Target, the cytidyltransferase-like domain-containing protein from Bacteria: MFRFQPVHRVHAALVAAMSARADEVVLGVGSADTYDARNPFSYEERVEMLAALGHDNLVVVPIPDLHDGPRWGALVRERLGPLERLVAANGYVRRLLGETYRLSHPLELIPPSPVSGSRVRAALARGDDWQALVPASVAALIEARGLDRRVRREFGAVLNAQGLAPPGAAASTEENDHVRVG
Starting binder, a 69-residue minibinder: MSKREILIYFQYLIFKFFGGGMGYDDDENIEENLIEPEEISQEELKKIYKNLSPFMTEEEKKLFLKLLQ

Predicted complex (target, then binder):
Amino acid sequence: MFRFQPVHRVHAALVAAMSARADEVVLGVGSADTYDARNPFSYEERVEMLAALGHDNLVVVPIPDLHDGPRWGALVRERLGPLERLVAANGYVRRLLGETYRLSHPLELIPPSPVSGSRVRAALARGDDWQALVPASVAALIEARGLDRRVRREFGAVLNAQGLAPPGAAASTEENDHVRVG
Amino acid sequence: MSKREILIYFQYLIFKFFGGGMGYDDDENIEENLIEPEEISQEELKKIYKNLSPFMTEEEKKLFLKLLQ
């Protein structure tokens, strides 16, 4: 389960790895009913982004936010149905669903990468090279629909005020990040 | 360091360096979403080590190996 806000290169790599290893991949789209600066793409727009990845064994289901953990867990089990394996890194998701599903961490399937949803959204807001962070097919979809301009218009001020550092430009992580506070 | 502290360290390492894109969004509350040691299997940890170790220092590798049995 992921928010896909938007679908980015790490999502694409993970979906490809799952698609290659299963007869069917059920994709839970989180925060399906939320629209704000952290969720600037509709559920339908995210379904189209997932379809643009070009896999023929995907089943996409919406997972709305609920303000009740047990009800949310029951909703998720209902919408995902039976699975041989659930891929989740989120400890809350793993606690709610781990007795129902056999769990796998995403890092079992793909190596880590410095691409994240917030880094894509920050780049969209600044007009930076956000296209490099998403699949070419997803970038084409966003541009053709003017969604990049929409994100900048509606949420650009909020996103820019957050002041998130660019992923690849984290100079503080270079020479001086060998030692971590344990 | 306890196994819990080690697992927390690596989850924050992933979040800080890679933006949490591996199942977090980096604007979420990571503290509420941390995995506890009993919530992740040895099989999972071994496979995570394989994919994460190229990005670790030798000291970090030794630390991670304490999670493995």

The site on the target has two characters. One part is rich in arginine: R3, R38, R94, R95, R102 and R121. The other is mostly greasy and proline-rich, running from P106 and L107 through I110 to P114. The starting binder met them with two helices and the long loop between them. On its first helix, I14 packed against the target's L107, and F18 lay against the target's P112, S113 and P114. In the loop, D25, D26 and D27 sat among R3, R38, R121 and the 116 to 118 stretch of the target, while I35 packed on R94 and E39 formed a salt bridge with R95. On the second helix, E43 and E44 paired with the target's R102 and R94, and I48, N51 and F55 covered parts of the greasy surface. Structures and binding outcomes alike were computed from models; nothing here was measured.

Step 1 made one replacement on the first helix, F to L at position 17. The variant was predicted to bind about as well as the starting design, which stayed the running best. F17 had only grazed the target's P114 and R119, and L17 did the same. With so little contact at stake, the loss of an aromatic ring probably mattered little.

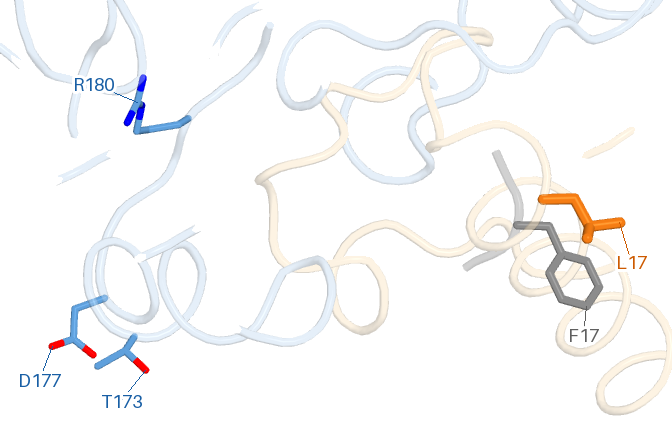
F to L at position 17, with the old side chain in gray, the new one in orange and the target's T173, D177 and R180 in blue. Only one of the repeated predictions is pictured each time, with dashes for its possible hydrogen bonds; some don't hold up in repeat predictions, and the text doesn't count them.

Step 2 changed two loop residues, I to Y at position 35 and E to A at position 39. The pair was predicted to bind worse and was set aside. Y35 still packed on the target's R94 and also reached G91. A39 kept its backbone hydrogen bond to R94 but lost both the salt bridge and the packing with R95. Losing a negative charge beside an arginine is a likely cause, though the pair doesn't separate the two replacements.

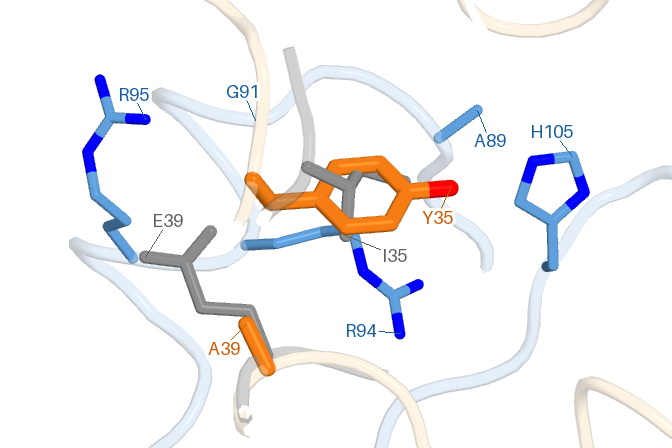
I to Y at position 35 and E to A at position 39, near the target's A89, G91, R94, R95 and H105.

Step 3 combined F to L at position 18 with L to K at position 52, one on each helix. This variant was predicted to bind far worse, so the starting design remained the running best. F18 had packed on the target's P112, S113 and P114, while L52 had only brushed P112. The model settled on no reliable placement for the variant, so its new contacts can't be read, nor can the blame be divided.

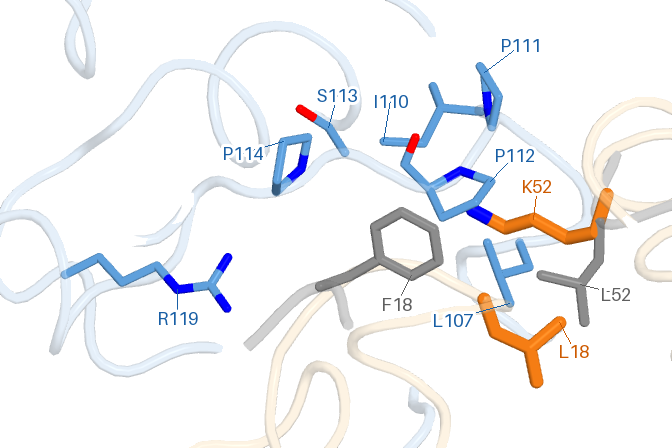
F to L at position 18 and L to K at position 52, laid onto the earlier design's pose, near the target's L107, P112, S113 and P114.

Step 4 paired F to L at position 17 with N to P at position 29, in the loop. It was predicted to bind better and became the running best. Neither N29 nor P29 held a steady contact with the target, and some hydrogen bonds and a salt bridge made by the binder's D26 and D27 were lost, so contacts don't explain the gain. Since L17 alone had made no real difference, the proline is the likelier contributor, perhaps by stiffening the loop.

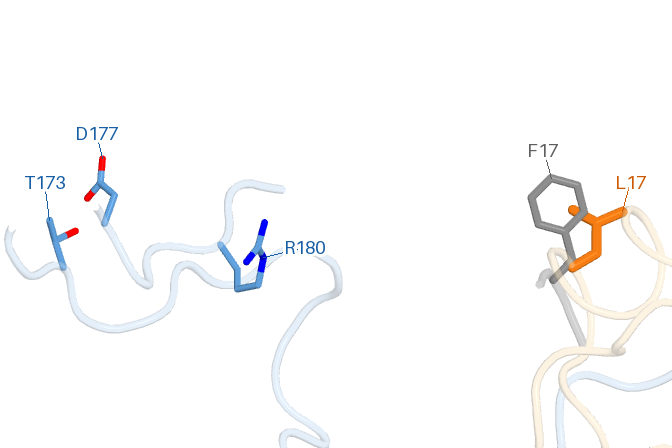
F to L at position 17, near the target's T173, D177 and R180.

Step 5 brought F to E at position 18 and L to P at position 52. The prediction was far worse binding, and the running best was kept. Again the variant had no trustworthy pose, so no new contacts can be described. A charged side chain in place of F18, which faced the target's P112 to P114, is a plausible source of trouble, but the proline placed in the second helix could be another.

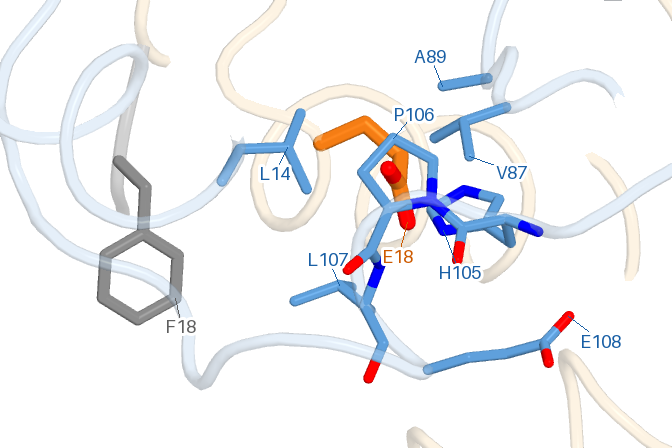
F to E at position 18, laid onto the earlier design's pose, near the target's L107, P106, H105 and E108.

Step 6 was a single replacement, E to D at position 39. It was predicted to bind about the same, and the running best stood. D39 kept everything E39 had: the backbone hydrogen bond to the target's R94, and the packing and salt bridge with R95. The retained negative charge probably accounts for the even result, despite some lost contacts between the binder's D26 and the target's G117 and S118.

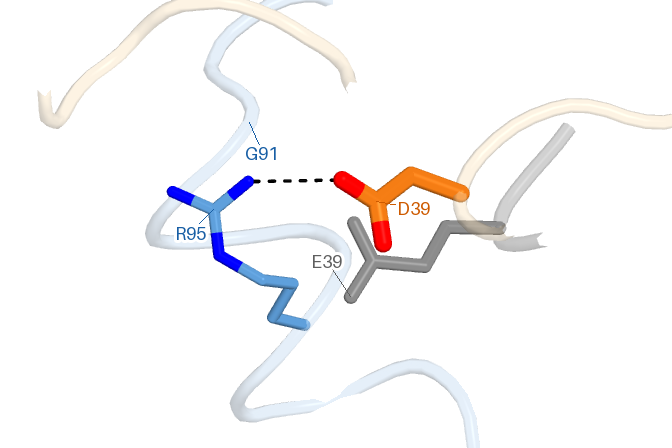
E to D at position 39, near the target's G91 and R95.

Step 7 put V in place of E at position 44, on the second helix. The variant was predicted to bind worse and was not carried forward. E44 had formed a salt bridge with the target's R94 and a side-chain hydrogen bond to the backbone of H105; V44 kept only the packing on E108. Removing E44 also relieved a like-charge contact with E108, but that relief evidently didn't make up for what was lost.

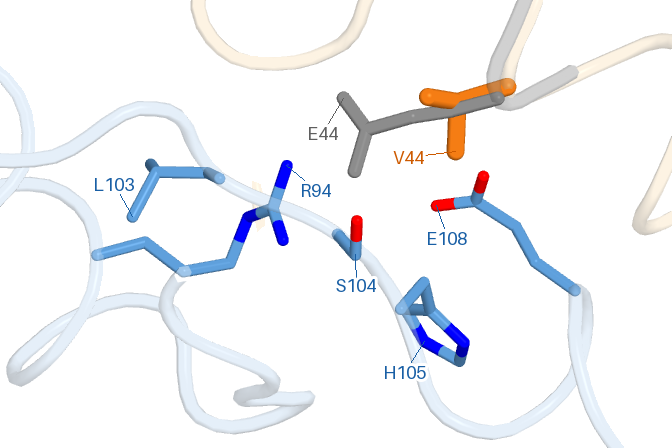
E to V at position 44, near the target's R94, L103, S104, H105 and E108.

Step 8 changed K to E at position 16 and L to R at position 17. Predicted binding was about the same, so the running best didn't change. E16 merely skimmed the target's R119, and R17 skimmed P114 much as L17 had. These side chains sit at the rim of the interface, which may be why even a change of charge counted for little.

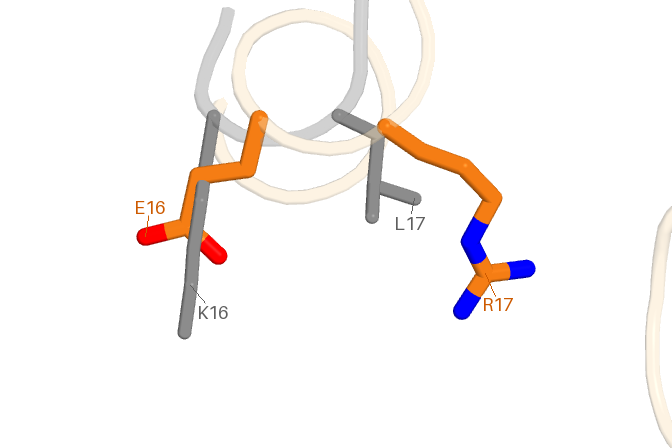
K to E at position 16 and L to R at position 17, with no target residue close enough to be drawn.

Step 9 tested F to L at position 18 by itself. It was predicted to bind worse, and the running best was retained. The binder shifted on the target: L18 packed on L107 and P112 but gave up S113 and P114, and D26 lost its side-chain hydrogen bonds to the backbones of G117 and S118. Leucine is greasy too, so the smaller, non-aromatic side chain may simply have filled this spot less well.

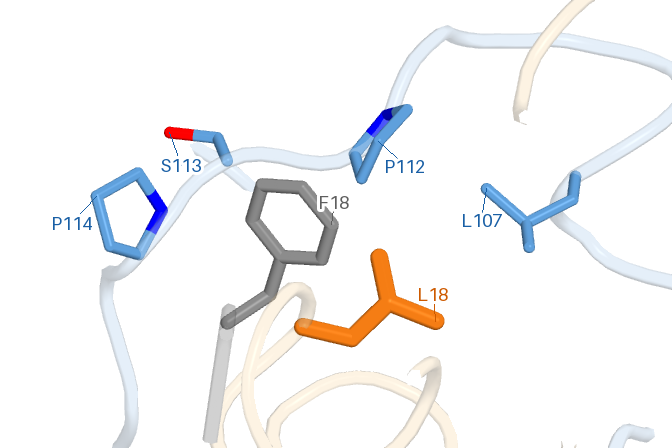
F to L at position 18, near the target's L107, P112, S113 and P114.

Step 10 joined two loop replacements, N to S at position 33 and E to Q at position 39. Together they were predicted to bind worse, and the design was dropped. S33 kept the backbone pairing with the target's G91 and exchanged packing on N90 for a hydrogen bond to it. Q39 still packed on R95 but, being neutral, had no salt bridge with it. That lost charge is the likelier reason, though the pairing leaves it unproven.

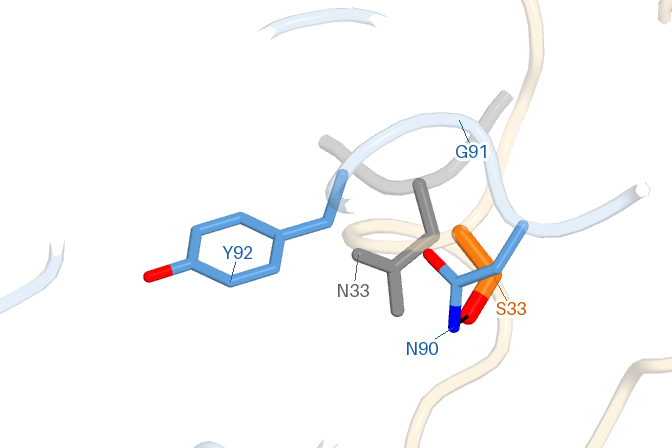
N to S at position 33, near the target's N90, G91 and Y92.

Step 11 replaced two neighbors on the first helix, L to W at position 13 and I to L at position 14. The pair was predicted to bind better and became the new running best. W13, like L13, had no steady contact with the target, and L14 packed on L107 just as I14 had. Meanwhile the binder's L52 now packed on the target's L107 and P112. That added greasy contact may have helped, but neither replacement can be credited separately.

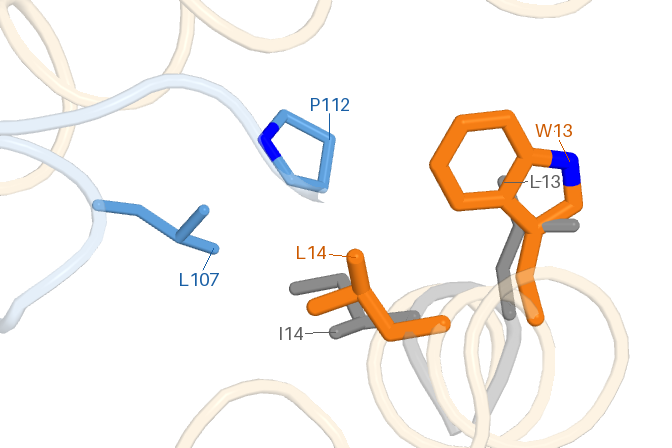
L to W at position 13 and I to L at position 14, near the target's L107 and P112.

Step 12 introduced S for I at position 30, in the loop. It was predicted to bind better and took over as the running best. Neither side chain touched the target steadily. Nearby, however, the binder's Y24 gained packing on the target's M1 and F2 and a backbone pairing with R3. A polar residue may suit this non-contacting loop position better than a greasy one, though the contacts can't show that directly.

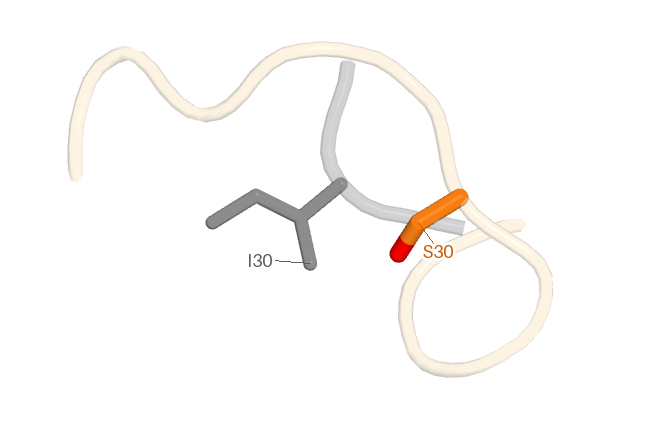
I to S at position 30, with no target residue close enough to be drawn.

Step 13 altered M to L at position 22 and Y to F at position 24. This design was predicted to bind worse, leaving the running best in place. L22 kept the greasy contacts of M22 with the target's P106, L107, I110 and P112, and added V10. F24 lost all of Y24's steady contacts, which had been with M1, F2, R3, G30 and W72. The loss at position 24 is therefore the likelier cause, although the two were not tested apart.

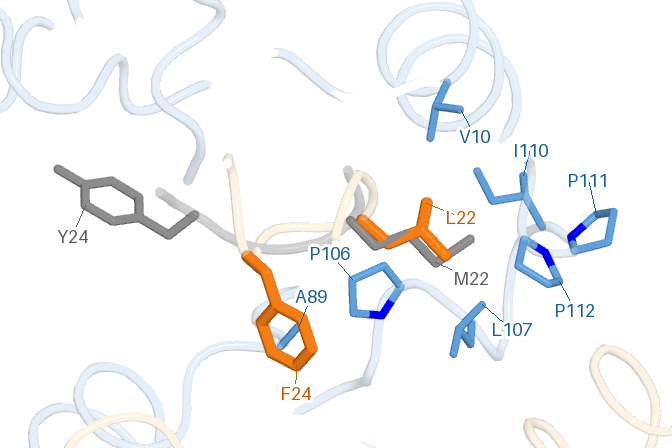
M to L at position 22 and Y to F at position 24, near the target's V10, P106, L107, I110 and P112.

Step 14 made the single replacement I to H at position 35. It was predicted to bind far worse and was not kept. H35 still packed on the target's R94 and even gained a side-chain hydrogen bond to the backbone of A89, while Y24 lost its contacts with M1, F2 and R3. A polar ring may be a poor stand-in for a compact, greasy side chain here, an idea that also fits the earlier pair containing Y35.

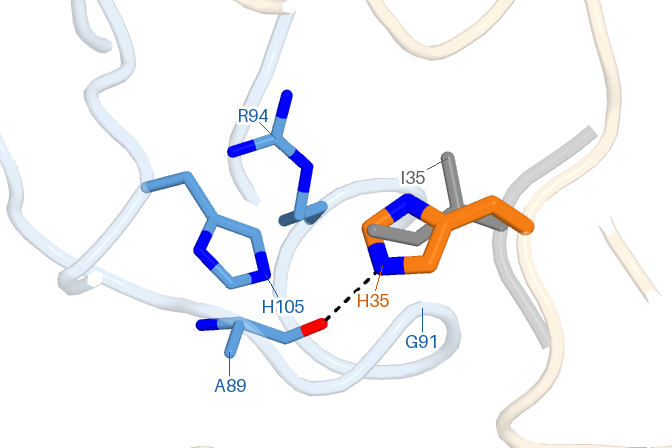
I to H at position 35, near the target's A89, G91, R94 and H105.

Step 15 reversed a charge in the loop with E to R at position 28. Predicted binding was about the same, and the running best carried on. E28 had packed on the target's G168, whereas R28 held no steady contact. Glycine offers no side chain to grip, so that contact was probably worth little.

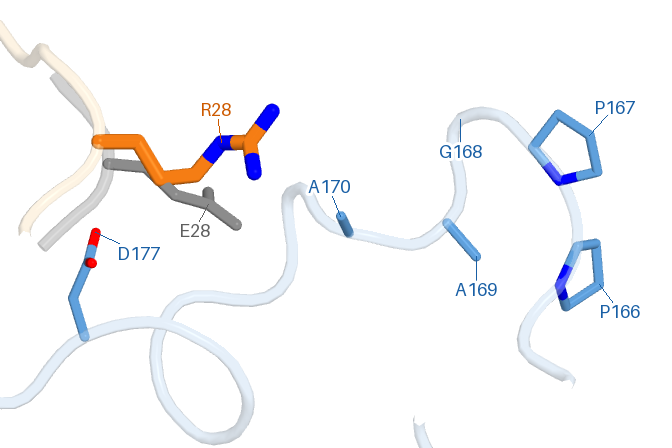
E to R at position 28, near the target's P167, G168, A169 and D177.

Step 16 set D at position 20 in place of G, and L at position 29 in place of P. The two together were predicted to bind worse and were discarded. D20 grazed the target's S116 as G20 had, and L29, like P29, touched nothing steadily. Y24 lost contacts with M1, R3 and G30, while N33 gained some with N90. Giving up the rigid proline may have hurt, but G20D could equally be responsible.

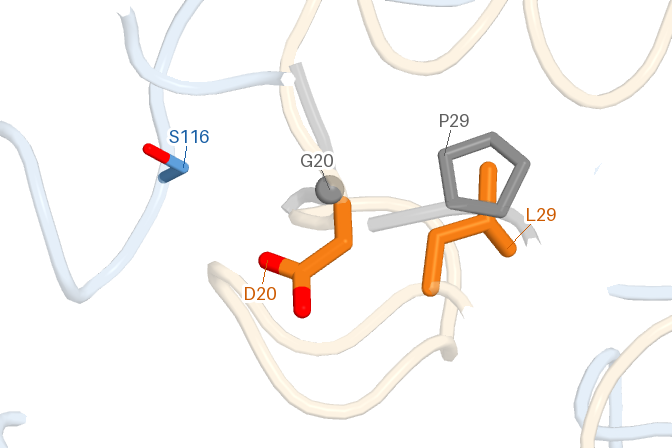
G to D at position 20 and P to L at position 29, near the target's S116.

Step 17 exchanged E for S at position 32. The variant was predicted to bind about the same, so the running best was unchanged. S32 lost the packing of E32 on the target's Y92 but gained a backbone pairing with that residue, and the backbone hydrogen bond to R95 survived. Because the backbone does much of the work here, the side chain may matter less.

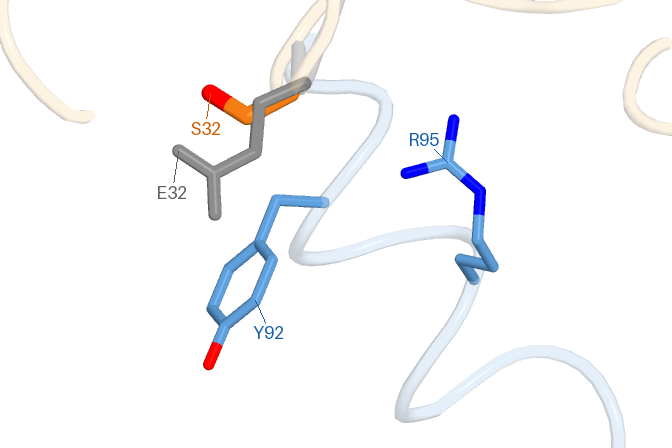
E to S at position 32, near the target's Y92 and R95.

The best design overall was the one reached at step 12, carrying L17, P29, W13, L14 and S30. It was predicted to bind far better than the starting design, and its interface was modelled with confidence.

Final binder: MSKREILIYFQYWLFKLFGGGMGYDDDEPSEENLIEPEEISQEELKKIYKNLSPFMTEEEKKLFLKLLQ

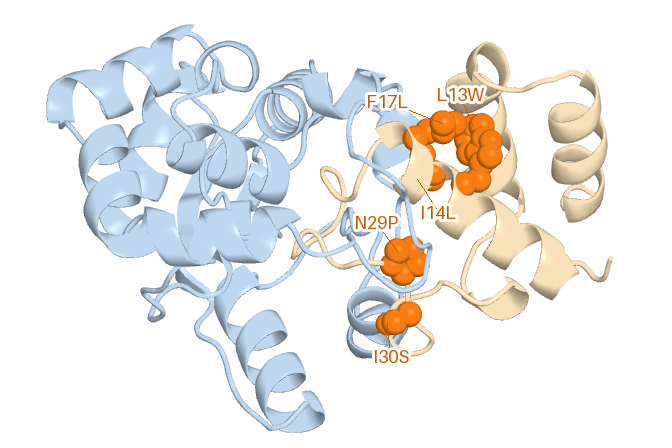
The whole final complex, with the target in pale blue, the binder in pale orange and the side chains that differ from the start as orange spheres.

For this target, the predictions favor a binder that sets greasy side chains against L107 and the prolines, and acidic ones against the arginines. Position 18 is best served by phenylalanine: leucine alone was predicted to be worse, and the charged variant, tested only in a pair, far worse. Position 44 wants its glutamate, facing the target's R94. Position 39 wants a negative charge beside R95: aspartate served as well as glutamate, while the neutral replacements appeared only in pairs that were predicted to be worse. The binder's D25, D26, D27 and E43 also meet arginines, but were never varied.

Position 35 favors isoleucine over histidine, and probably over tyrosine. Y24 looks worth keeping for its contacts around the target's M1 and F2, with the caution that its replacement was tested only alongside another. Away from direct contact, serine at position 30 was favored on its own, proline at position 29 has good but indirect support, and W13 with L14 is supported only as a pair. Positions 17, 28 and 32 tolerated the changes tried, so they offer room for other needs. What to avoid is losing the charge that faces R94 or R95, shrinking or charging F18, and putting a polar ring at position 35.